Student: What is the target, and where does the binder sit?

Tutor: It is an NYN domain-containing protein. An antibody Fv starts out against a surface of helices and loops bearing several arginines. All structures and outcomes here are computed predictions, not assay results.

Student: These are the sequences, with heavy chain (HC) and light chain (LC) each numbered sequentially, not by an antibody scheme.

Target: MKTIVLIDGGHLRVLARQAGLIYDADLIEAVGLGCVDRAEALIRIQYYDCVPFNGVVRLPVTGVERDFAGTDRWLYDLSERDYMMVRLGTLKFRGFKPRALPLAPGLTDDDFRPDFEQRGLDLRIGLDIADIVSQRSAERLIWVTGDPGLAPAFEHARQRGLQVIVVTFPGQRVPPELLWAADVNRRMEWPAN

Starting Fv: VH: QVQLKQSGAELMKPGASVKISCKATGYNVADYYMEWVKQRPGHGLEWIGEILTKLDIINYNEKFKGKATLTADTSSNTAYMQLSSLTSEDSAVYYCARGPDYDSYYRGNGPFEFWGQGTSVTVSS VL: DIQLTQSPASLSASVGETVTITCRASGNAYDFIAWYQQKQGKSPQLLVYNADNLEDGVPSRFSGSGSGTQYSLKINSLQPEDFGNYYCQHNNNGRHTFGGGTKLELK

The predicted pose of the binder on its target:
């Protein structure tokens, strides 16, 4: 069966770090290839992530300027690997949120965290799934994530006759909503790191 | 203002264990990676491991697995490193350092921004 | 693991000179390189992160550069307070490594 793998980079990163693994392009590639059965015809691995936010913001208590400067060169290396398609959203800085409520007196800048909103990523995933369905470019979708937020898009694919496989790892806390959106729960061991 | 205050110097016998504390002020210790670093006299810096209690993450340099144990007590805002089965090779200055927060745009690749003053451990021969 | 080789291991220079310290990675570090200064008897202090971003409060005479496997720290117009040890570091998500260090001494 023709198979496309969809990887949620944000959630895979957290899962890998909780498992004590180094998160890099080699791990992502090994996960994408390793979640495919030998009887499945892999068409493409679609990796979804956001480029780092770059810009200057004012810290919430002191007003001191902070320069957010990240790098995305490793994403370009990932995009050059066989089967790999990297799909990028953007991060928008939305201000600072308190780390805990209610607020205590004597706050410092570190009592707040930056609030980054992912823009375009969920829409990109949804459009890509809709295109896969309409073009019949795959018969099976393999979903690598820990977040059920896109379950409706995968439910749509199922309603249109695609099989949906969710990949889960040892020790992962799996929300029921992920399992309900999938035809198969494929348990996978972490690749050697 | 962020500060990391480490426990005082230790003179230890071979085979003993030592527990170094790192008390954080100016932030919640649960929200940031706490990094641990070894420096022998006249030598460079060597990463030991990290702990992030918010996400239940503890990572060790392979060289230090079985030697070092990292914990944190969020109620006292203090991180700890225990070194076991001490030998003369463990004589060094040990630092704690604050790495990125759990929700960092660094995606876990961030630098060690604030450092403790260091704790000297001397293992007698 | 990415291994880091710093050069030179020691360097003598005069106040007002410009110096460059290099850090070679055993594989692509993807700009996840930080630089630290450590003065005698003190803890390290962050200077640069992500290869070329200056930490807040660090003088503009410090700059980082590089990509791939080759990175450098440049100090323009050395000041008396700049003498000490310098370390590069690779920050890999879940693994961190340090270079061997460079001792910068007054000539």
């Amino acid at each position: 069966m023709k198979t496309i793998v969809l990887i949620d980079g944000g959630h895979l990163r957290v899962l890998a770090r909780q498992a004590g693994l180094i998160y890099d392009a080699d791990l992502i590639e090994a996960v994408g290839l390793g979640c495919v059965d030998r009887a499945e015809a892999l068409i493409r691995i679609q990796y979804y992530d956001c480029v780092p936010f770059n810009g200057v913001v004012r810290l919430p208590v002191t007003g001191v300027e902070r320069d957010f400067a990240g790098t995305d060169r490793w994403l370009y290396d990932l995009s050059e690997r066989d089967y790999m398609m990297v799909r990028l959203g953007t991060l928008k800085f939305r201000g600072f949120k308190p780390r805990a409520l209610p607020l205590a007196p004597g706050l410092t800048d570190d009592d707040f965290r930056p609030d980054f909103e992912q823009r375009g990523l969920d829409l990109r995933i949804g459009l890509d799934i809709a295109d896969i369905v309409s073009q019949r470019s795959a018969e099976r979708l393999i979903w690598v994530t820990g977040d059920p937020g896109l379950a409706p898009a995968f439910e749509h694919a199922r309603q249109r006759g695609l099989q949906v496989i969710v990949v889960t790892f040892p020790g992962q806390r799996v929300p029921p909503e992920l399992l309900w959106a999938a035809d198969v729960n494929r348990r996978m061991e972490w690749p050697a790191n | 203002q962020v500060q990391l205050k480490q426990s005082g110097a230790e003179l230890m016998k071979p085979g003993a264990s030592v527990k170094i504390s790192c008390k954080a002020t100016g932030y919640n210790v649960a929200d940031y990676y706490m990094e641990w670093v070894k420096q022998r006299p006249g030598h460079g810096l060597e990463w030991i491991g990290e702990i992030l209690t918010k996400l239940d993450i503890i990572n060790y340099n392979e060289k230090f697995k079985g030697k070092a144990t990292l914990t944190a007590d969020t109620s006292s805002n203090t991180a700890y490193m225990q070194l076991s089965s001490l030998t003369s090779e463990d004589s060094a200055v040990y630092y704690c350092a604050r790495g990125p927060d759990y929700d960092s745009y660094y995606r876990g690749n961030g630098p060690f921004e604030f450092w403790g003053q260091g704790t000297s451990v001397t293992v007698s021969s | 693991d990415i291994q880091l080789t710093q050069s030179p291991a020691s360097l003598s220079a005069s106040v007002g000179e410009t110096v460059t310290i290099t850090c070679r990675a055993s594989g692509n570090a993807y700009d996840f390189i930080a630089w630290y200064q450590q003065k005698q008897g003190k803890s390290p202090q962050l200077l640069v992160y992500n290869a070329d971003n200056l930490e807040d409060g660090v003088p503009s005479r410090f700059s980082g550069s590089g990509s791939g496997t080759q990175y450098s720290l440049k100090i323009n117009s050395l000041q008396p307070e700049d003498f000490g040890n310098y370390y590069c570091q690779h920050n890999n998500n879940g693994r961190h490594t340090f270079g061997g260090g460079t001792k910068l001494e007054l000539k």

Each mutant is compared with the reference, the best design so far. What does HC Tyr105→Leu do?

Tutor: It ranks far worse. In CDR-H3, the tyrosine only grazes target Pro52, yet with leucine the complex cannot be placed reliably. That faint contact doesn't explain the loss.

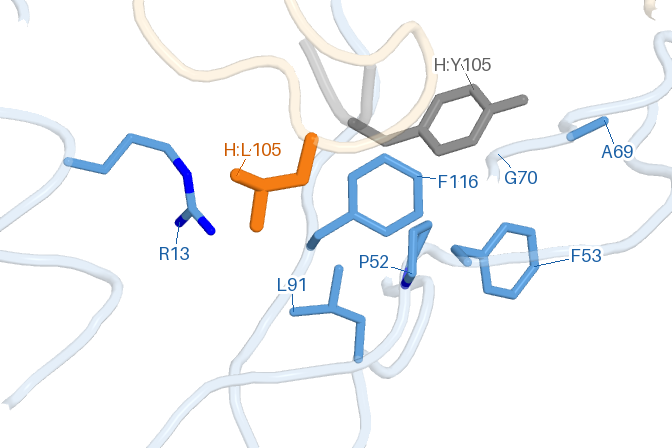
HC Tyr105→Leu near target Pro52, with the old side chain gray, the new one orange and target residues blue. Here and below, any dashes link polar atoms that lie close in one sampled model; a bond that most other predictions lack is treated as absent in the text.

Student: And HC Asp101→Trp, in the same loop?

Tutor: Predicted affinity decreases. The aspartate forms a salt bridge with target Arg99, whereas the mutant's binding mode is uncertain. Losing that charge pairing is a likely cause.

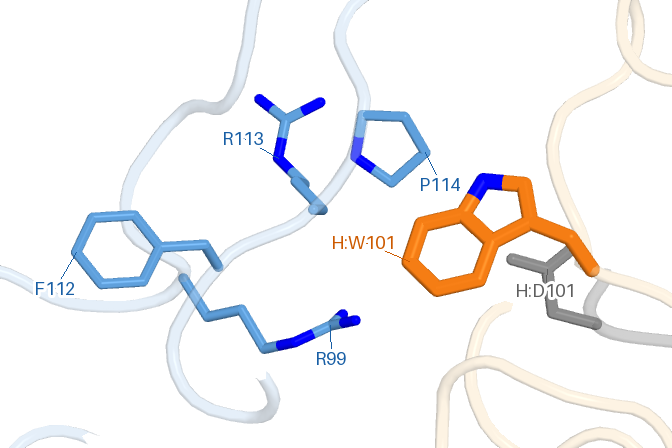
HC Asp101→Trp near target Arg99 and Arg113.

Student: What about LC Gly94→Gln?

Tutor: This is expected to be a much weaker binder. The CDR-L3 glycine brushes target Arg17, Leu21 and Ile22. No dependable arrangement emerges with glutamine, which may be too long for the space.

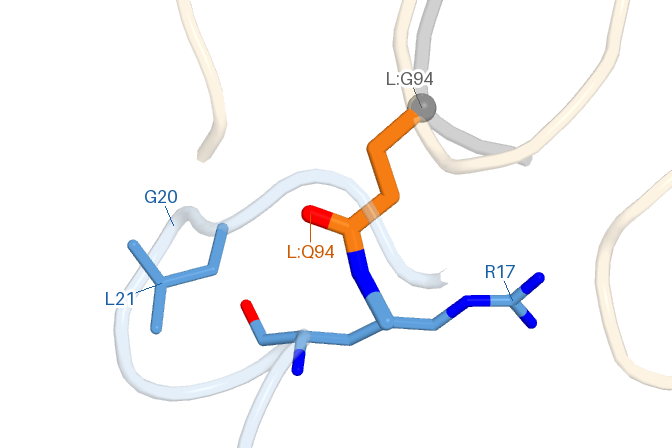
LC Gly94→Gln near target Arg17, Gly20 and Leu21.

Student: And LC Gly94→Ala?

Tutor: It ranks better and becomes the reference. Alanine rests against target Arg17 and Gly20, and new hydrogen bonds form elsewhere, to Arg17 and Tyr23, though one to Gln18 goes. A methyl group plausibly fills a gap too tight for glutamine.

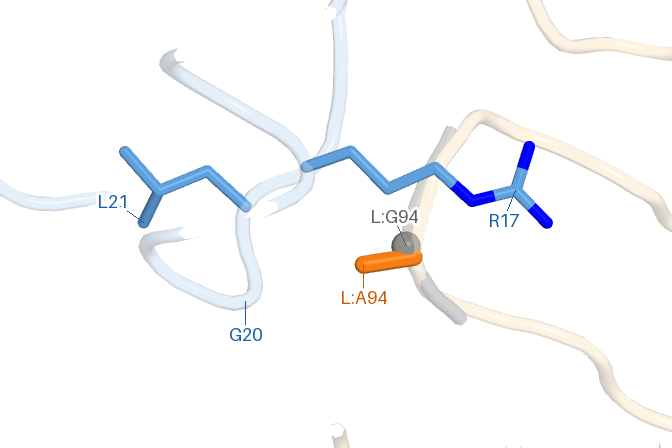
LC Gly94→Ala beside target Arg17, Gly20 and Leu21.

Student: How does HC Asp56→Glu fare?

Tutor: It is predicted to be harmless but no help, so the reference stays. The CDR-H2 aspartate has no lasting target contact, while the longer glutamate reaches target Arg173. An added salt bridge need not bring a gain.

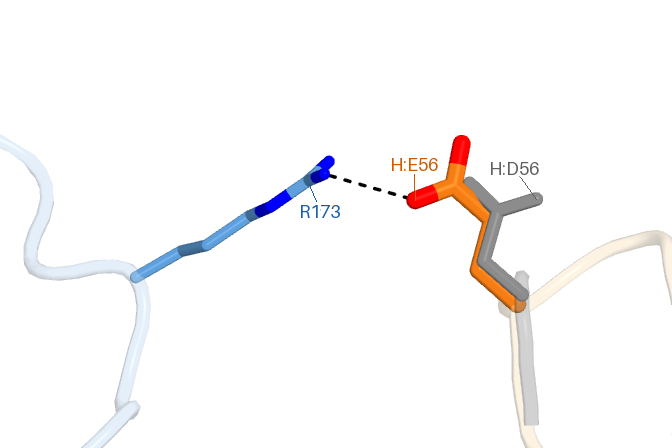
HC Asp56→Glu with target Arg173.

Student: What happens with LC Arg95→Pro?

Tutor: Predicted affinity decreases sharply. This CDR-L3 arginine hydrogen-bonds to the backbone of target Gly20 and Asn193 and lies against Ile22. The mutant has no trustworthy placement; proline cannot donate those bonds and may distort the loop.

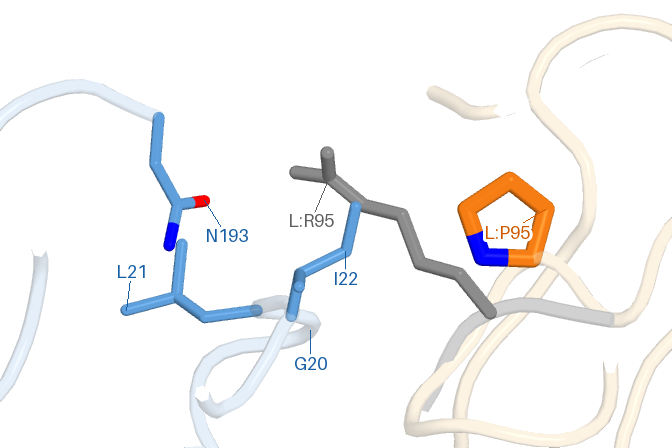
LC Arg95→Pro near target Gly20, Ile22 and Asn193.

Student: And HC Pro100→Leu?

Tutor: The ranking is about the same, and the mutation is not kept. Either residue at this CDR-H3 position only skims target Arg17, so the extra bulk apparently finds little to grip.

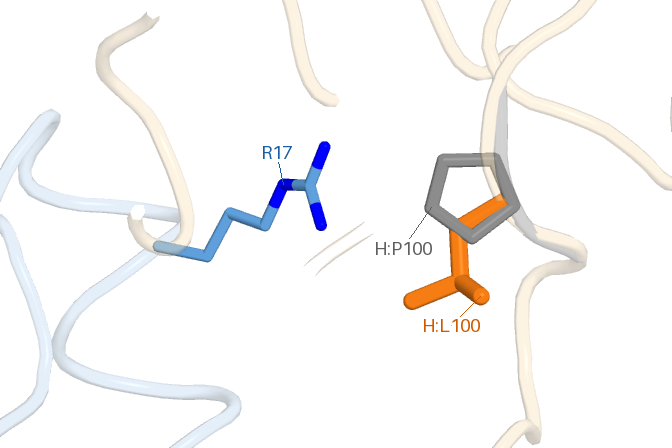
HC Pro100→Leu near target Arg17.

Student: What about HC Ile57→Lys?

Tutor: It is predicted to be very harmful. In CDR-H2, lysine keeps isoleucine's contact with target Gln18 and adds a hydrogen bond to its backbone, but CDR-H3 loses contacts with target Arg13 and Arg17. Positive charge may be unwelcome near these arginines, though the contacts don't settle it.

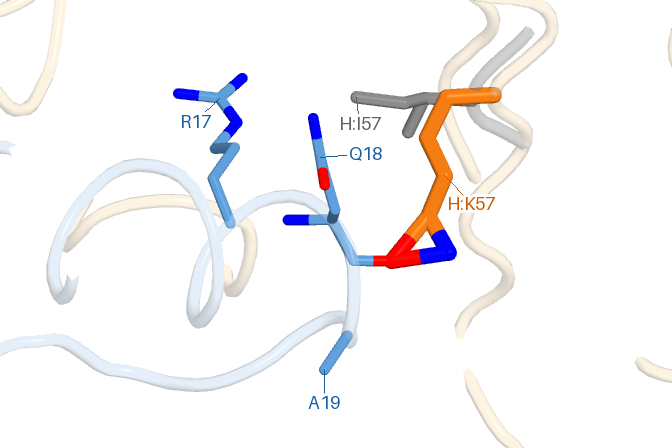
HC Ile57→Lys beside target Arg17 and Gln18.

Student: How about LC Tyr30→Arg?

Tutor: A far weaker binder is expected. The CDR-L1 tyrosine lies against target Trp74 and Asp77, hydrogen-bonding to the latter. Arginine could in principle pair with Asp77, but the complex becomes uncertain, perhaps because the ring is gone and target Arg73 is close.

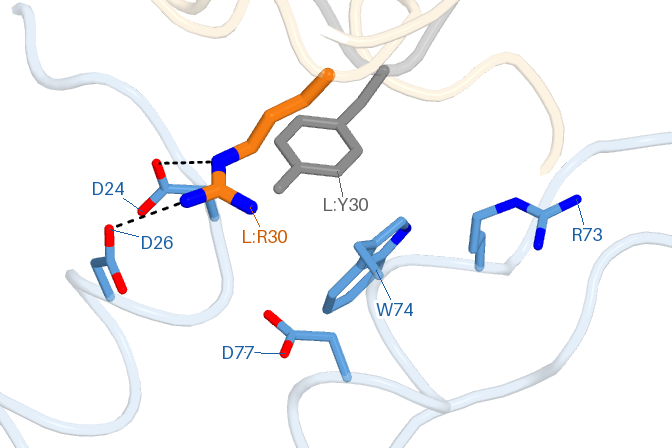
LC Tyr30→Arg near target Arg73, Trp74 and Asp77.

Student: And HC Tyr102→Glu?

Tutor: Predicted affinity increases, making this the reference, with LC Ala94 retained. Neither residue holds a steady target contact from this CDR-H3 position, so direct contacts don't explain the gain. Negative charge may simply suit the surroundings of target Arg113.

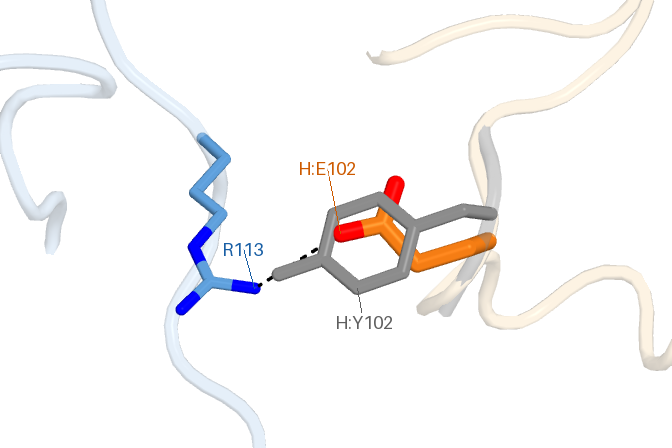
HC Tyr102→Glu near target Arg113.

Student: What does LC Tyr30→Trp do?

Tutor: Predicted affinity is essentially unchanged, so tyrosine stays. Tryptophan gives up the hydrogen bond to target Asp77 but lies against Arg73, Trp74 and Asp77. This suggests that an aromatic surface can do much of the work.

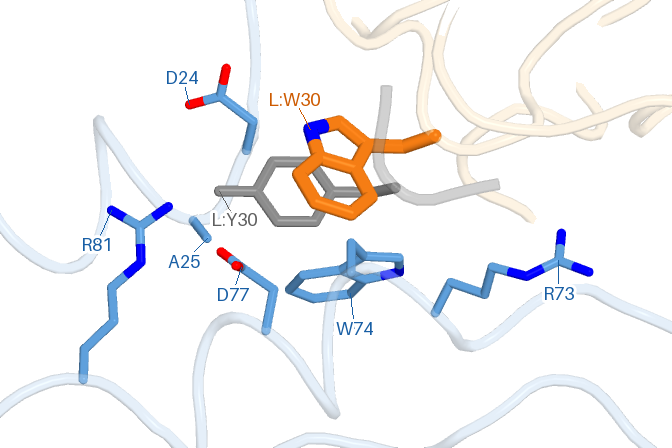
LC Tyr30→Trp beside target Arg73, Trp74 and Asp77.

Student: And LC Tyr30→Pro?

Tutor: That mutant ranks worse. Proline still meets target Trp74 but loses Asp77 entirely. Taken with arginine and tryptophan, it points to a preference for a broad aromatic ring.

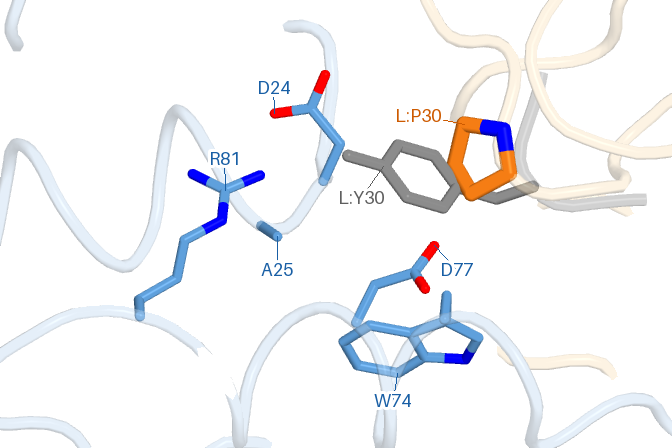
LC Tyr30→Pro near target Trp74 and Asp77.

Student: What about HC Arg107→Phe?

Tutor: It is expected to be a stronger binder and becomes the reference, keeping both earlier mutations. The CDR-H3 arginine forms a salt bridge with target Asp49 and hydrogen-bonds to the Cys50 backbone, but sits near the like charge of Arg13. With phenylalanine the pose shifts, and the ring nestles among target Phe53, Phe68, Phe93, Phe96 and Pro114. Hydrophobic burial and relief from repulsion probably outweigh the lost polar bonds.

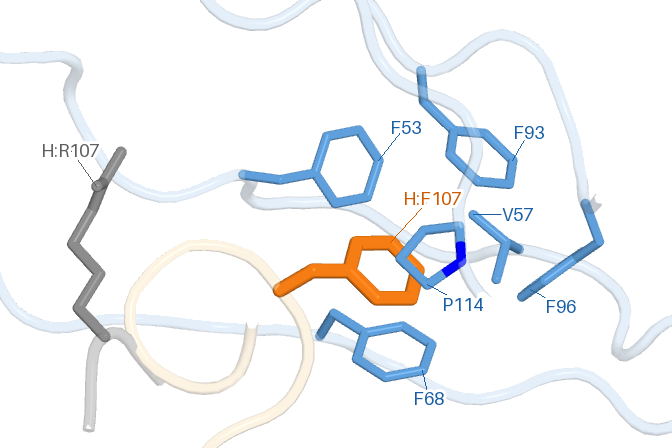
HC Arg107→Phe with target Phe53, Phe68, Phe93, Phe96 and Pro114.

Student: And next door, HC Tyr106→Gly?

Tutor: Predicted affinity decreases greatly. The tyrosine hydrogen-bonds to target Arg13 and Asp49, fits against Cys50 and Leu91, and pairs backbones with Phe53. Glycine keeps only a glancing contact with Arg13, so an anchor seems to be lost.

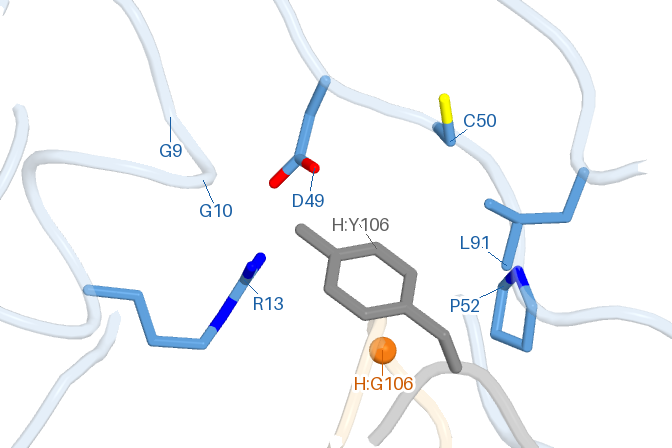
HC Tyr106→Gly near target Arg13, Asp49, Cys50 and Leu91.

Student: How does HC Tyr32→Pro fare?

Tutor: It ranks about level with the reference, which stays. The CDR-H1 tyrosine hydrogen-bonds to target Arg99 and Asp110, while proline hardly reaches Arg99. However, HC Asp31 gains salt bridges to target Arg99 and Arg113, which may compensate.

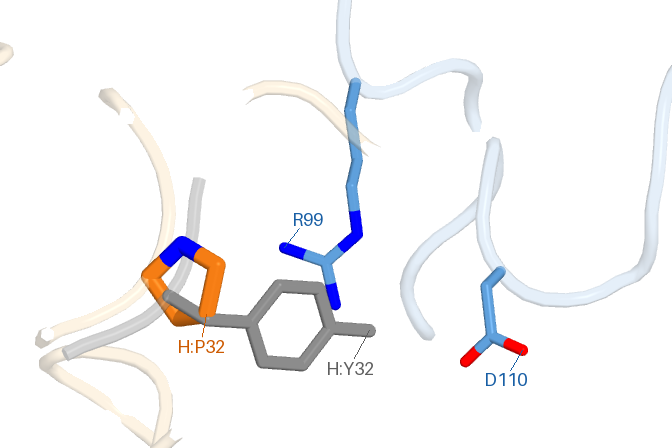
HC Tyr32→Pro near target Arg99 and Asp110.

Student: And LC Tyr49→Arg?

Tutor: The mutation is predicted to be harmful. This framework tyrosine hydrogen-bonds to the backbone of target Asp67. Arginine loses that bond and puts positive charge beside target Arg66, whose salt bridge with LC Asp56 disappears. Repulsion is a reasonable explanation.

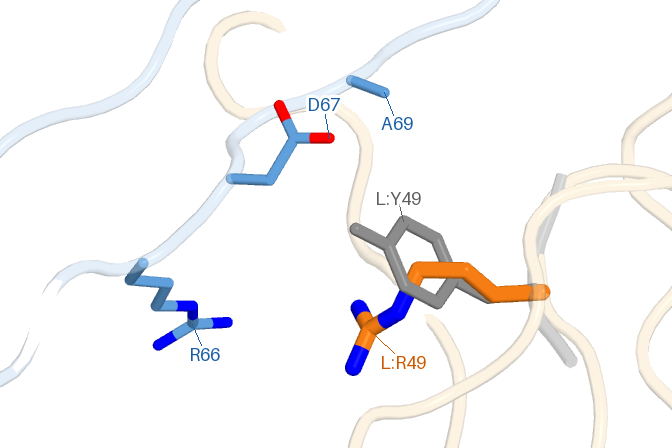
LC Tyr49→Arg near target Arg66 and Asp67.

Student: Which design is best overall?

Tutor: The one carrying LC Gly94→Ala, HC Tyr102→Glu and HC Arg107→Phe. It ranks far better than the start, and its interface is predicted with confidence.

Final Fv: VH: QVQLKQSGAELMKPGASVKISCKATGYNVADYYMEWVKQRPGHGLEWIGEILTKLDIINYNEKFKGKATLTADTSSNTAYMQLSSLTSEDSAVYYCARGPDEDSYYFGNGPFEFWGQGTSVTVSS VL: DIQLTQSPASLSASVGETVTITCRASGNAYDFIAWYQQKQGKSPQLLVYNADNLEDGVPSRFSGSGSGTQYSLKINSLQPEDFGNYYCQHNNNARHTFGGGTKLELK

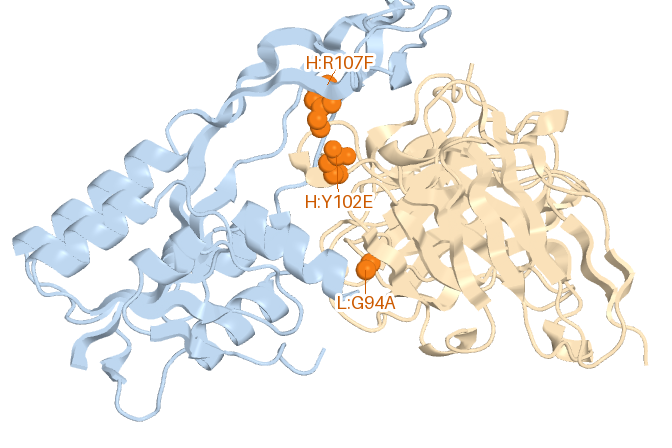
The final complex, with the target pale blue, the binder pale orange and the changed side chains as orange spheres.

Student: So what does this target want from a binder?

Tutor: The predictions favor an aromatic CDR-H3: HC Phe107 in the target's phenylalanine cluster, HC Tyr106 against Arg13 and Asp49, and HC Tyr105, which in the final design meets Arg13, Pro52 and Trp74. They also favor acidic side chains facing the target's arginines. HC Asp101 pairs with Arg99, HC Glu102 and Asp103 end up paired with Arg113, and HC Glu35 and Glu50 with Arg17.

On the LC, they favor tyrosine or tryptophan at position 30, tyrosine at 49, a small alanine at 94, and arginine at 95 to bond with the target backbone. HC positions 32, 56 and 100 tolerate the changes tried. The predictions argue against new positive charge near the target's arginines, a long side chain at LC 94, proline at LC 30 or 95, and removing the rings at HC 105 and 106.